# Side-chain changes in a minibinder against a bacterial pyrophosphokinase

Target sequence: MVKRKKLNDTLTLIFTPHFPYNAKRNSRMRYRALLGIGGNIGDVVRRFEHLFVYLQHSRSVHLLETAPILKNPPFGFTEQEDFMNSLLLIETDMTPRELLHYVLHAEKRFGRKRLFKDGPRTLDIDLIFYEDITMESRELTLPHPGWMKRTSVLVPLSMMKKVI

Starting binder sequence: MNFDFKGELFALPKKARKKLLKKPNELEKEMLERMAKTGDEEEENKILEEFIEKVIEMMQKMMEEEAKK

Here is the predicted structure of the unmutated complex.
Amino acid sequence: MVKRKKLNDTLTLIFTPHFPYNAKRNSRMRYRALLGIGGNIGDVVRRFEHLFVYLQHSRSVHLLETAPILKNPPFGFTEQEDFMNSLLLIETDMTPRELLHYVLHAEKRFGRKRLFKDGPRTLDIDLIFYEDITMESRELTLPHPGWMKRTSVLVPLSMMKKVI
Amino acid sequence: MNFDFKGELFALPKKARKKLLKKPNELEKEMLERMAKTGDEEEENKILEEFIEKVIEMMQKMMEEEAKK
């Protein structure tokens, strides 16, 4: 069942079968990371639900919690599709670099399946944080810069129980 | 001043992170009690928005306080 709660003129929370989600048990994996997911093309809710199933069958990660989905339509500037965002709290034994490559692979699986020439991105996955690690390299900056200023992160995060 | 919100929040020991979660849980209980009394969907959505704003302000204030250490 999909339920929508309009917060104000620009923001809507969308509640779906697996957004939010809370695992009944922790895994034995050693590290926690928060992932941001987003999309603005096609049936984003359906894509997030498919991503959830994909990750549930992964041996590389254990899903602990997901947030509700935030819909934030573009306001006043250009033609853009509605943006939808959520968060995934995971456990993993992968290093930050290994996790980055894992999410890039998942992105390609869900984001480039369209028409090869005109296939816009349909799924973005960002690493928001990984344990208490601070790092900066060409490939990866942790925690993700400016996350505390982004409504697309803060609103879903406010609904999570195991992170805040 | 540049500061790394996520690194600072998750640099805290697990006990301190658990303390941060305790206050939002009490706010959530208050929100749910208010929602149960109204029955009006528009008022429920406004109560939810107020809760979200309070939690965000709390997180940002805690992160600012930790950054001063």

The target was 2-amino-4-hydroxy-6-hydroxymethyldihydropteridine pyrophosphokinase from Campylobacterota, and the binder was a helical protein of 69 residues. All structures and binding effects described here were computed, and none was measured.

The site combined a largely hydrophobic helical surface (target M148, L154, V155, L157, S158 and M159), a strand (K5 to N8) and the C-terminal tail (K161 to I164). The starting binder laid helix 3 across the strand and the helical surface, while helix 2 met the tail. Each round altered the current lead, meaning the best design so far.

## Round 1: F5Y + L48W

Binder F5 lay against target M148, and binder L48 against target K5, L7 and M159. The pair was predicted to bind far worse and was dropped. The variant could not be placed reliably on the target. Tryptophan may have been too bulky for the space between strand and helix, although its effect could not be separated from the tyrosine's.

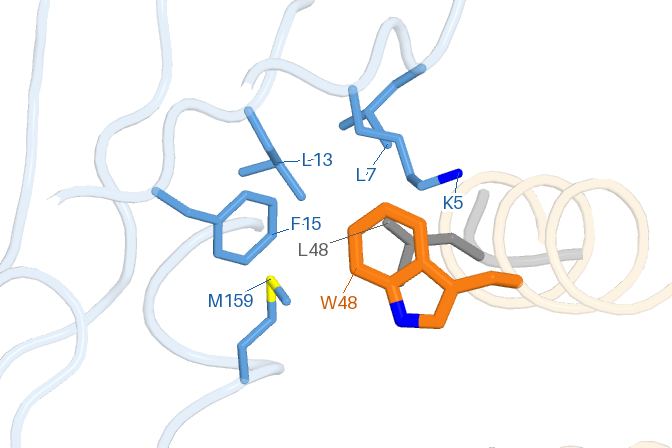
L48W, with the old side chain in gray, the new one in orange, and target K5, L7, L13, F15 and M159 in blue. Each close-up shows one of several predicted models, with close polar atoms joined by dashes; the discussion ignores those that don't recur across predictions.

## Round 2: F3P

Binder F3, in helix 1, had no stable contact with the target. The predicted effect was negative, so the starting design remained the current lead. No dependable pose emerged. Proline lacks a backbone NH and restricts backbone geometry, so it may have disturbed the binder's own fold.

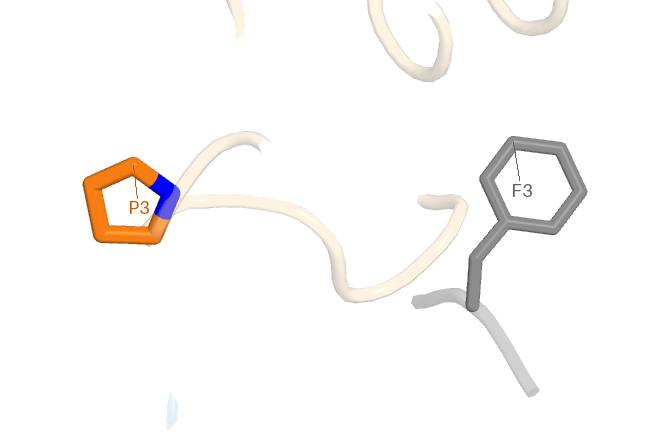
F3P, overlaid on the earlier pose, with no target residue near enough to draw.

## Round 3: E49L

Binder E49, in helix 3, rested on target L7 and hydrogen-bonded to target N8. The change was computed to be favorable and was carried forward. Leucine kept the L7 contact without the hydrogen bond. The binder shifted, and its F5, N45 and L48 lost packing against target M148, K6 and K5, respectively. A nonpolar partner for L7 apparently outweighed those losses, perhaps by avoiding the partial burial of a charge.

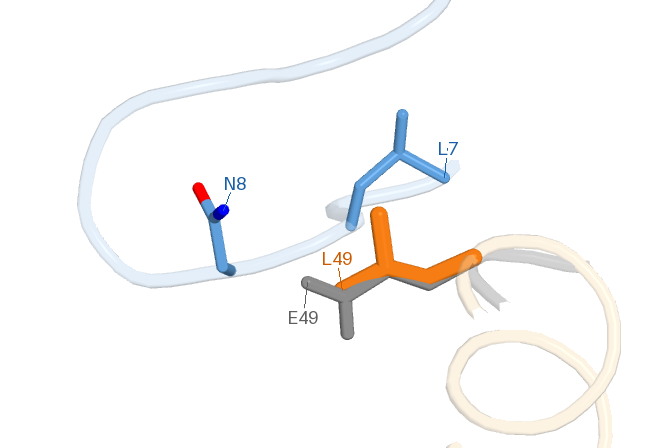
E49L beside target L7 and N8.

## Round 4: F3V + I52M

Binder F3 had no regular target partner, whereas I52, midway along helix 3, sat among target L7, V155 and M159. Together the changes were expected to hurt, and neither was kept. In a shifted pose, V3 grazed target L154, and M52 added target L13 and S158 to its contacts. The flexible methionine may have fitted less snugly despite its reach, or losing F3 may have weakened the fold.

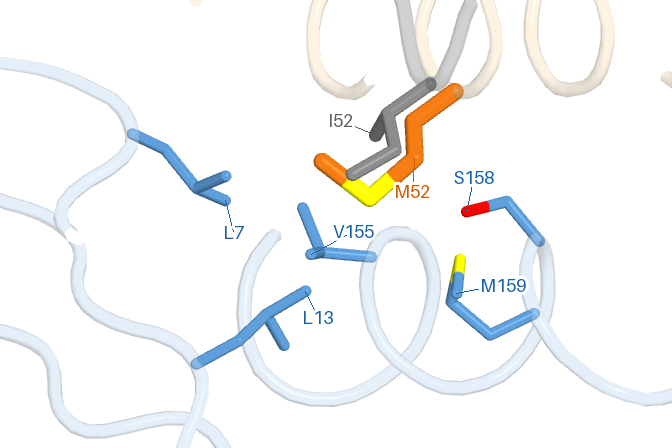
I52M among target L7, L13, V155, S158 and M159.

## Round 5: E8L + L49R

Binder E8, in the loop after helix 1, made no lasting target contact, while L49 covered target L7. The result was a predicted loss, and the current lead stood.

The binder moved, with L8 settling against target F129, L157 and V163 and R49 hydrogen-bonding to the backbone of target L7. Binder L48 and M63 gained packing, but Q60 lost a hydrogen bond to the backbone of target M148. As in round 3, a charge at position 49 seemed less suitable than leucine, though E8L could also have contributed.

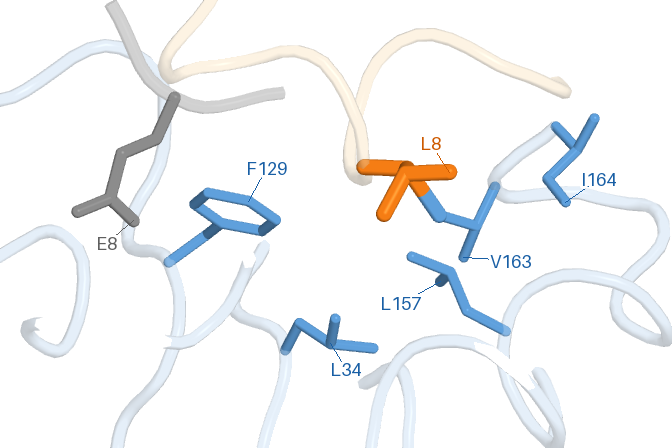
E8L with target L34, F129, L157, V163 and I164.

## Round 6: E8F + F10V

Neither of these binder loop residues touched the target consistently. The variant was predicted to bind worse and was set aside. Its pose shifted, bringing F8 against target W147 and V10 against target E131. Those new contacts did not explain the loss, although both variants with a hydrophobic residue at position 8 had now fared poorly.

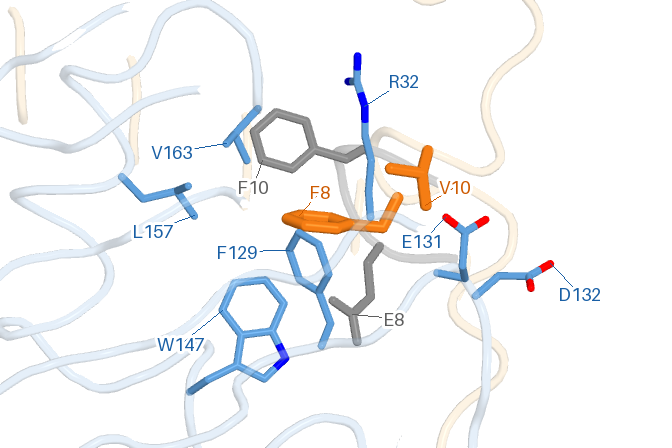
E8F + F10V with nearby target residues, including F129, E131, D132 and W147.

## Round 7: L9K + F10A

Binder L9 and F10, neighbors in the loop, both lacked steady target partners. This pair brought a predicted gain and became the current lead. In the adjusted pose, K9 brushed target T134 and E136, A10 brushed T134, and binder N45 regained its packing on target K6. Such light loop contacts were an unlikely explanation by themselves. Removing bulk may have let the binder settle better, but neither change was tested alone.

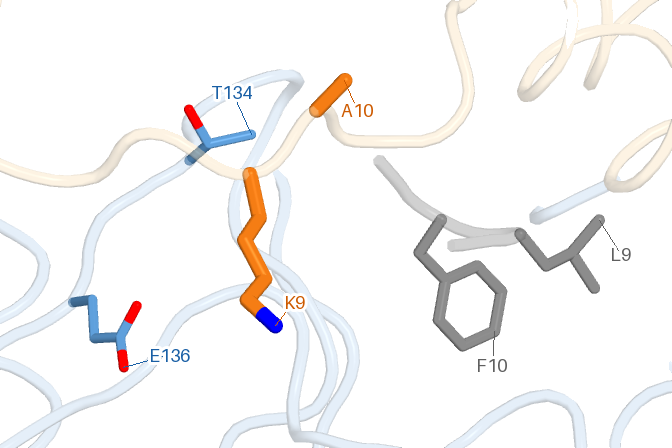
L9K + F10A near target T134 and E136.

## Round 8: A11V + I52L

Binder A11 lay against target D132 and P143, and I52 still joined target L7, V155 and M159. The predicted effect was strongly negative, and both changes were discarded. As the binder shifted, V11 met target T134, while L52 touched target S158 and M159 but lost L7 and V155. Leucine branches farther from the backbone than isoleucine, so its shape may have suited this spot poorly. A cost from A11V remained possible.

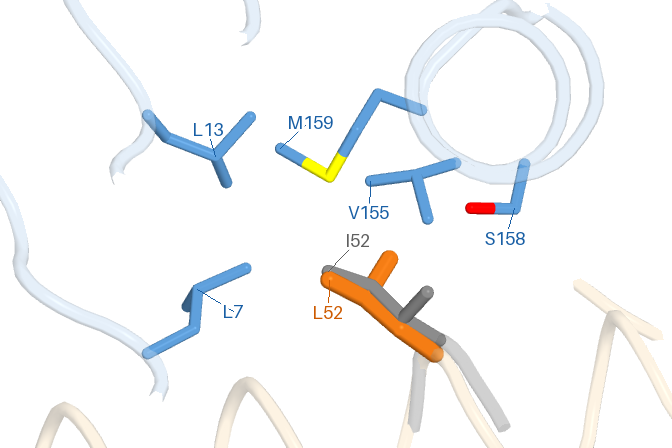
I52L with target L7, L13, V155, S158 and M159.

## Round 9: F5M + I56R

In the current lead, binder F5 contacted target M135, and I56 rested on target L154 and V155. A large predicted loss followed, and the pair was rejected. No trustworthy pose was available to inspect. Arginine would have put a charge against two nonpolar side chains, a plausible cause that this pair did not isolate.

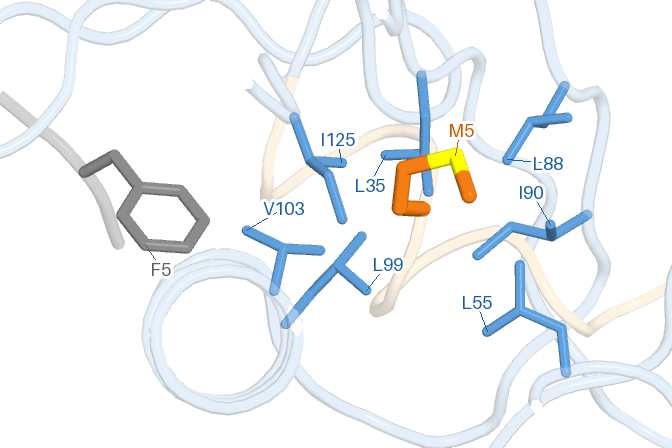
F5M, overlaid on the earlier pose, with target residues including L35, L55, L88 and I90.

## Round 10: G7Q + I52V

Binder G7, in helix 1, had no persistent target contact, while I52 touched target L7, V155 and M159. Predicted binding was about the same, so the current lead was retained.

Q7 found no partner, and V52 kept only target V155. In the shifted pose, binder L48 gained target K5 and L13, binder F51 gained target M159, and Q60 lost its hydrogen bond. Neighboring residues may have compensated for the smaller valine, which also shares the beta-branched shape of isoleucine, unlike methionine or leucine.

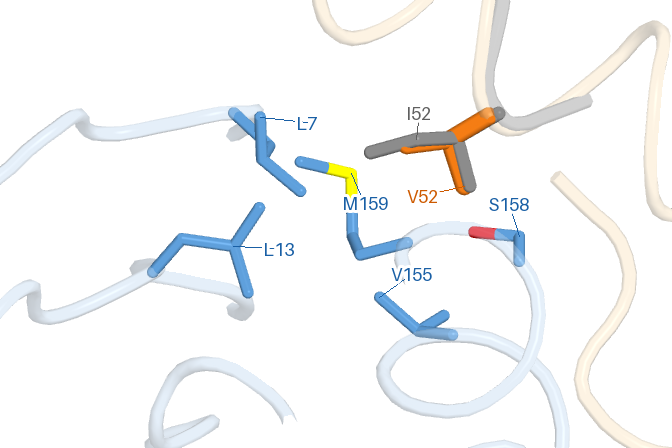
I52V among target L7, L13, V155, S158 and M159.

## Round 11: G7H + A11I

Binder G7 was not engaged with the target, and A11 sat against target D132 and P143. The pair was computed to be roughly neutral and was not adopted. H7 made no stable contact, and I11 only skimmed target T134. This tolerance of a larger residue at position 11 suggested that I52L had been the greater problem in round 8.

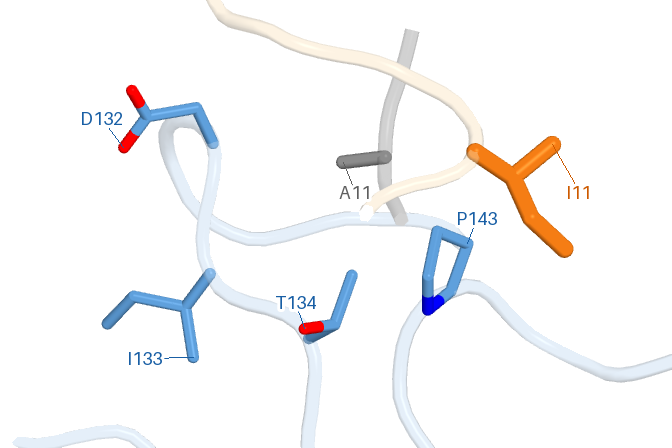
A11I near target D132, I133, T134 and P143.

## Round 12: P24I

Binder P24, in helix 2, had no steady contact with the target. Its replacement was expected to help and was kept. I24 lightly touched target I164, and a shift in pose let binder N25 hydrogen-bond to target K161. Removing proline may have allowed helix 2 to align better with the target's tail.

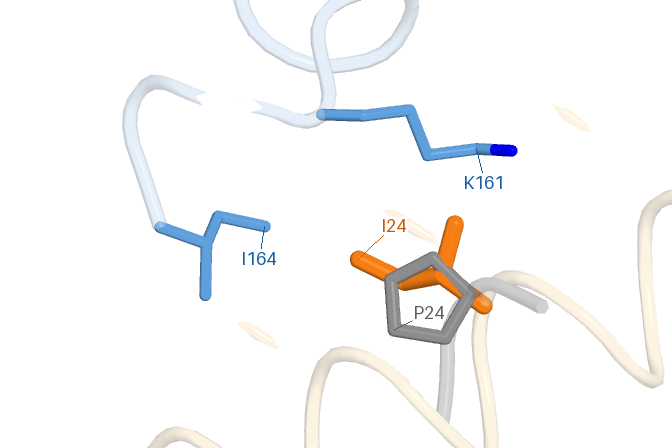
P24I beside target K161 and I164.

## Round 13: K9Q + N45W

Binder K9 grazed target T134, while N45 lay against target K5 and K6 and hydrogen-bonded to the K6 backbone. The changes were computed to be highly unfavorable and were dropped. The variant had no reliable placement. A small amide can pair neatly with a strand's exposed backbone, and tryptophan probably could not reproduce that fit, though K9Q was also present.

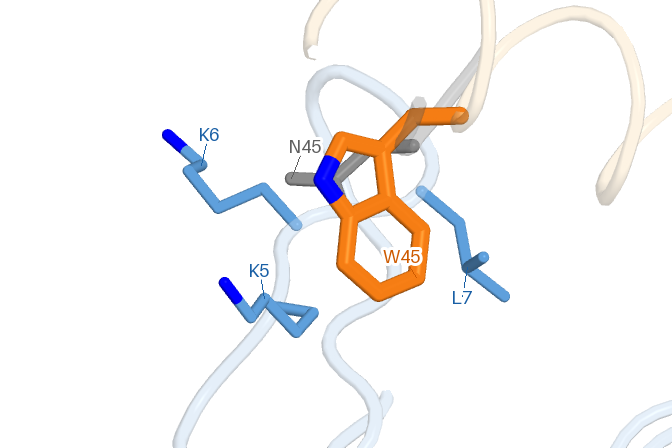
N45W with target K5, K6 and L7.

## Round 14: K9L + Q60F

Binder K9 had only its glancing contact with target T134, and Q60, in helix 3, hydrogen-bonded to the backbone of target M148. The variant was predicted to bind better and became the current lead.

L9, restored to its starting identity, now lay against target L157 and I164, while F60 covered target M148 and L154. The pose shifted so that binder A10 met target F129, I24 rested on target I164, and R17 hydrogen-bonded to the I164 backbone. Binder M63 lost target M148. Broader hydrophobic coverage was the likely benefit, but the credit could not be divided between the changes.

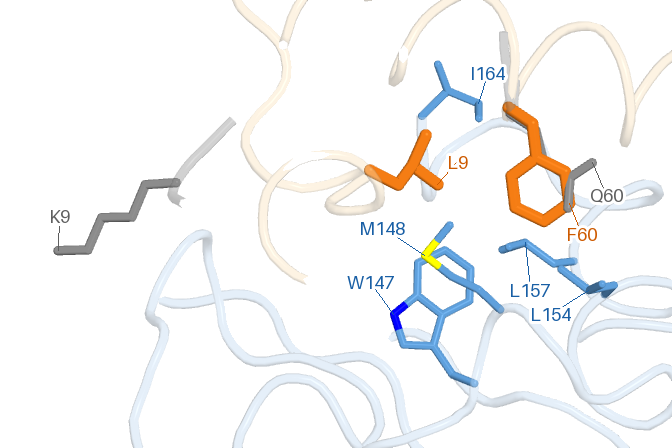
K9L + Q60F with target W147, M148, L154, L157 and I164.

## Round 15: E28Y + N45W

Binder E28 formed a salt bridge with target K161, and N45 still held the target strand at K5 and K6. The pair was expected to hurt greatly and was not kept. No convincing pose was found. A second large loss involving N45W strengthened the suspicion against it, although tyrosine also removed the charge that had paired with K161.

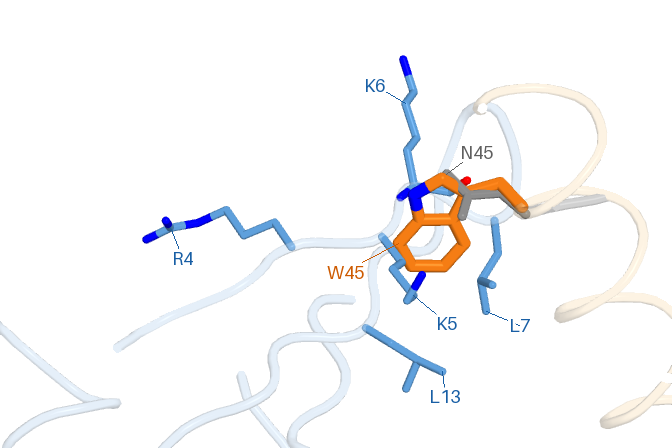
N45W, overlaid on the earlier pose, with target R4, K5, K6, L7 and L13.

## Round 16: F5E

By this stage binder F5 had no consistent target contact. Predicted binding was essentially unchanged, and the current lead stayed. E5 also found no partner. This tolerance hinted that L48W and I56R had driven the losses in rounds 1 and 9, although F5 had touched the target in those earlier leads.

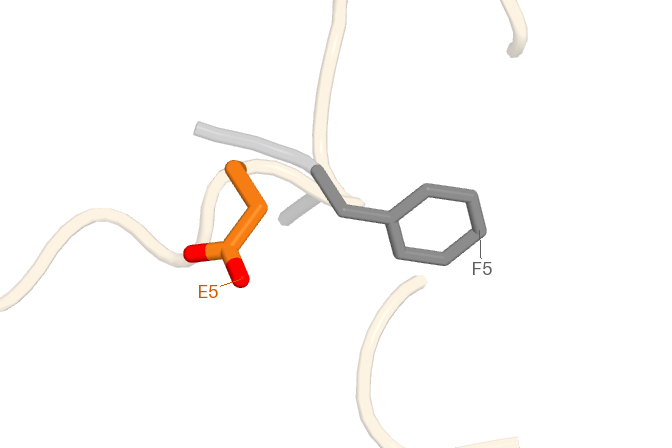
F5E, with no target residue close enough to draw.

## What the predictions favor

The best design came from round 14. It differed from the start by F10A + P24I + E49L + Q60F and was predicted to bind far better, with a confidently modelled interface.

Final binder sequence: MNFDFKGELAALPKKARKKLLKKINELEKEMLERMAKTGDEEEENKILLEFIEKVIEMMFKMMEEEAKK

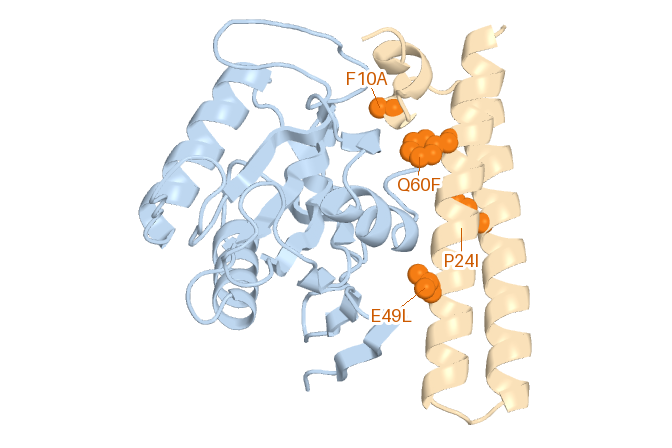
The final complex, with the target in pale blue, the binder in pale orange and the side chains that differ from the start as orange spheres.

The predictions favor a continuous nonpolar face on binder helix 3. Leucines at 48 and 49 cover target L7, and a beta-branched residue at 52 sits against target V155. Binder V55, I56, M59, F60 and M63 extend that face over the target's helical surface as far as W147.

At the edges, they favor a small hydrogen-bonding residue at binder position 45 for the target K6 backbone, and polar N25 and acidic E28 for target K161. Nonpolar binder L9, L20 and I24 gather around target I164, whose backbone pairs with binder R17, while a small A10 fits against target F129.

With the caution that most changes came in pairs, the predictions argue against tryptophan at binder positions 45 and 48, charges at 49 and 56, leucine or methionine at 52, hydrophobic residues at 8, and proline at 3 or 24.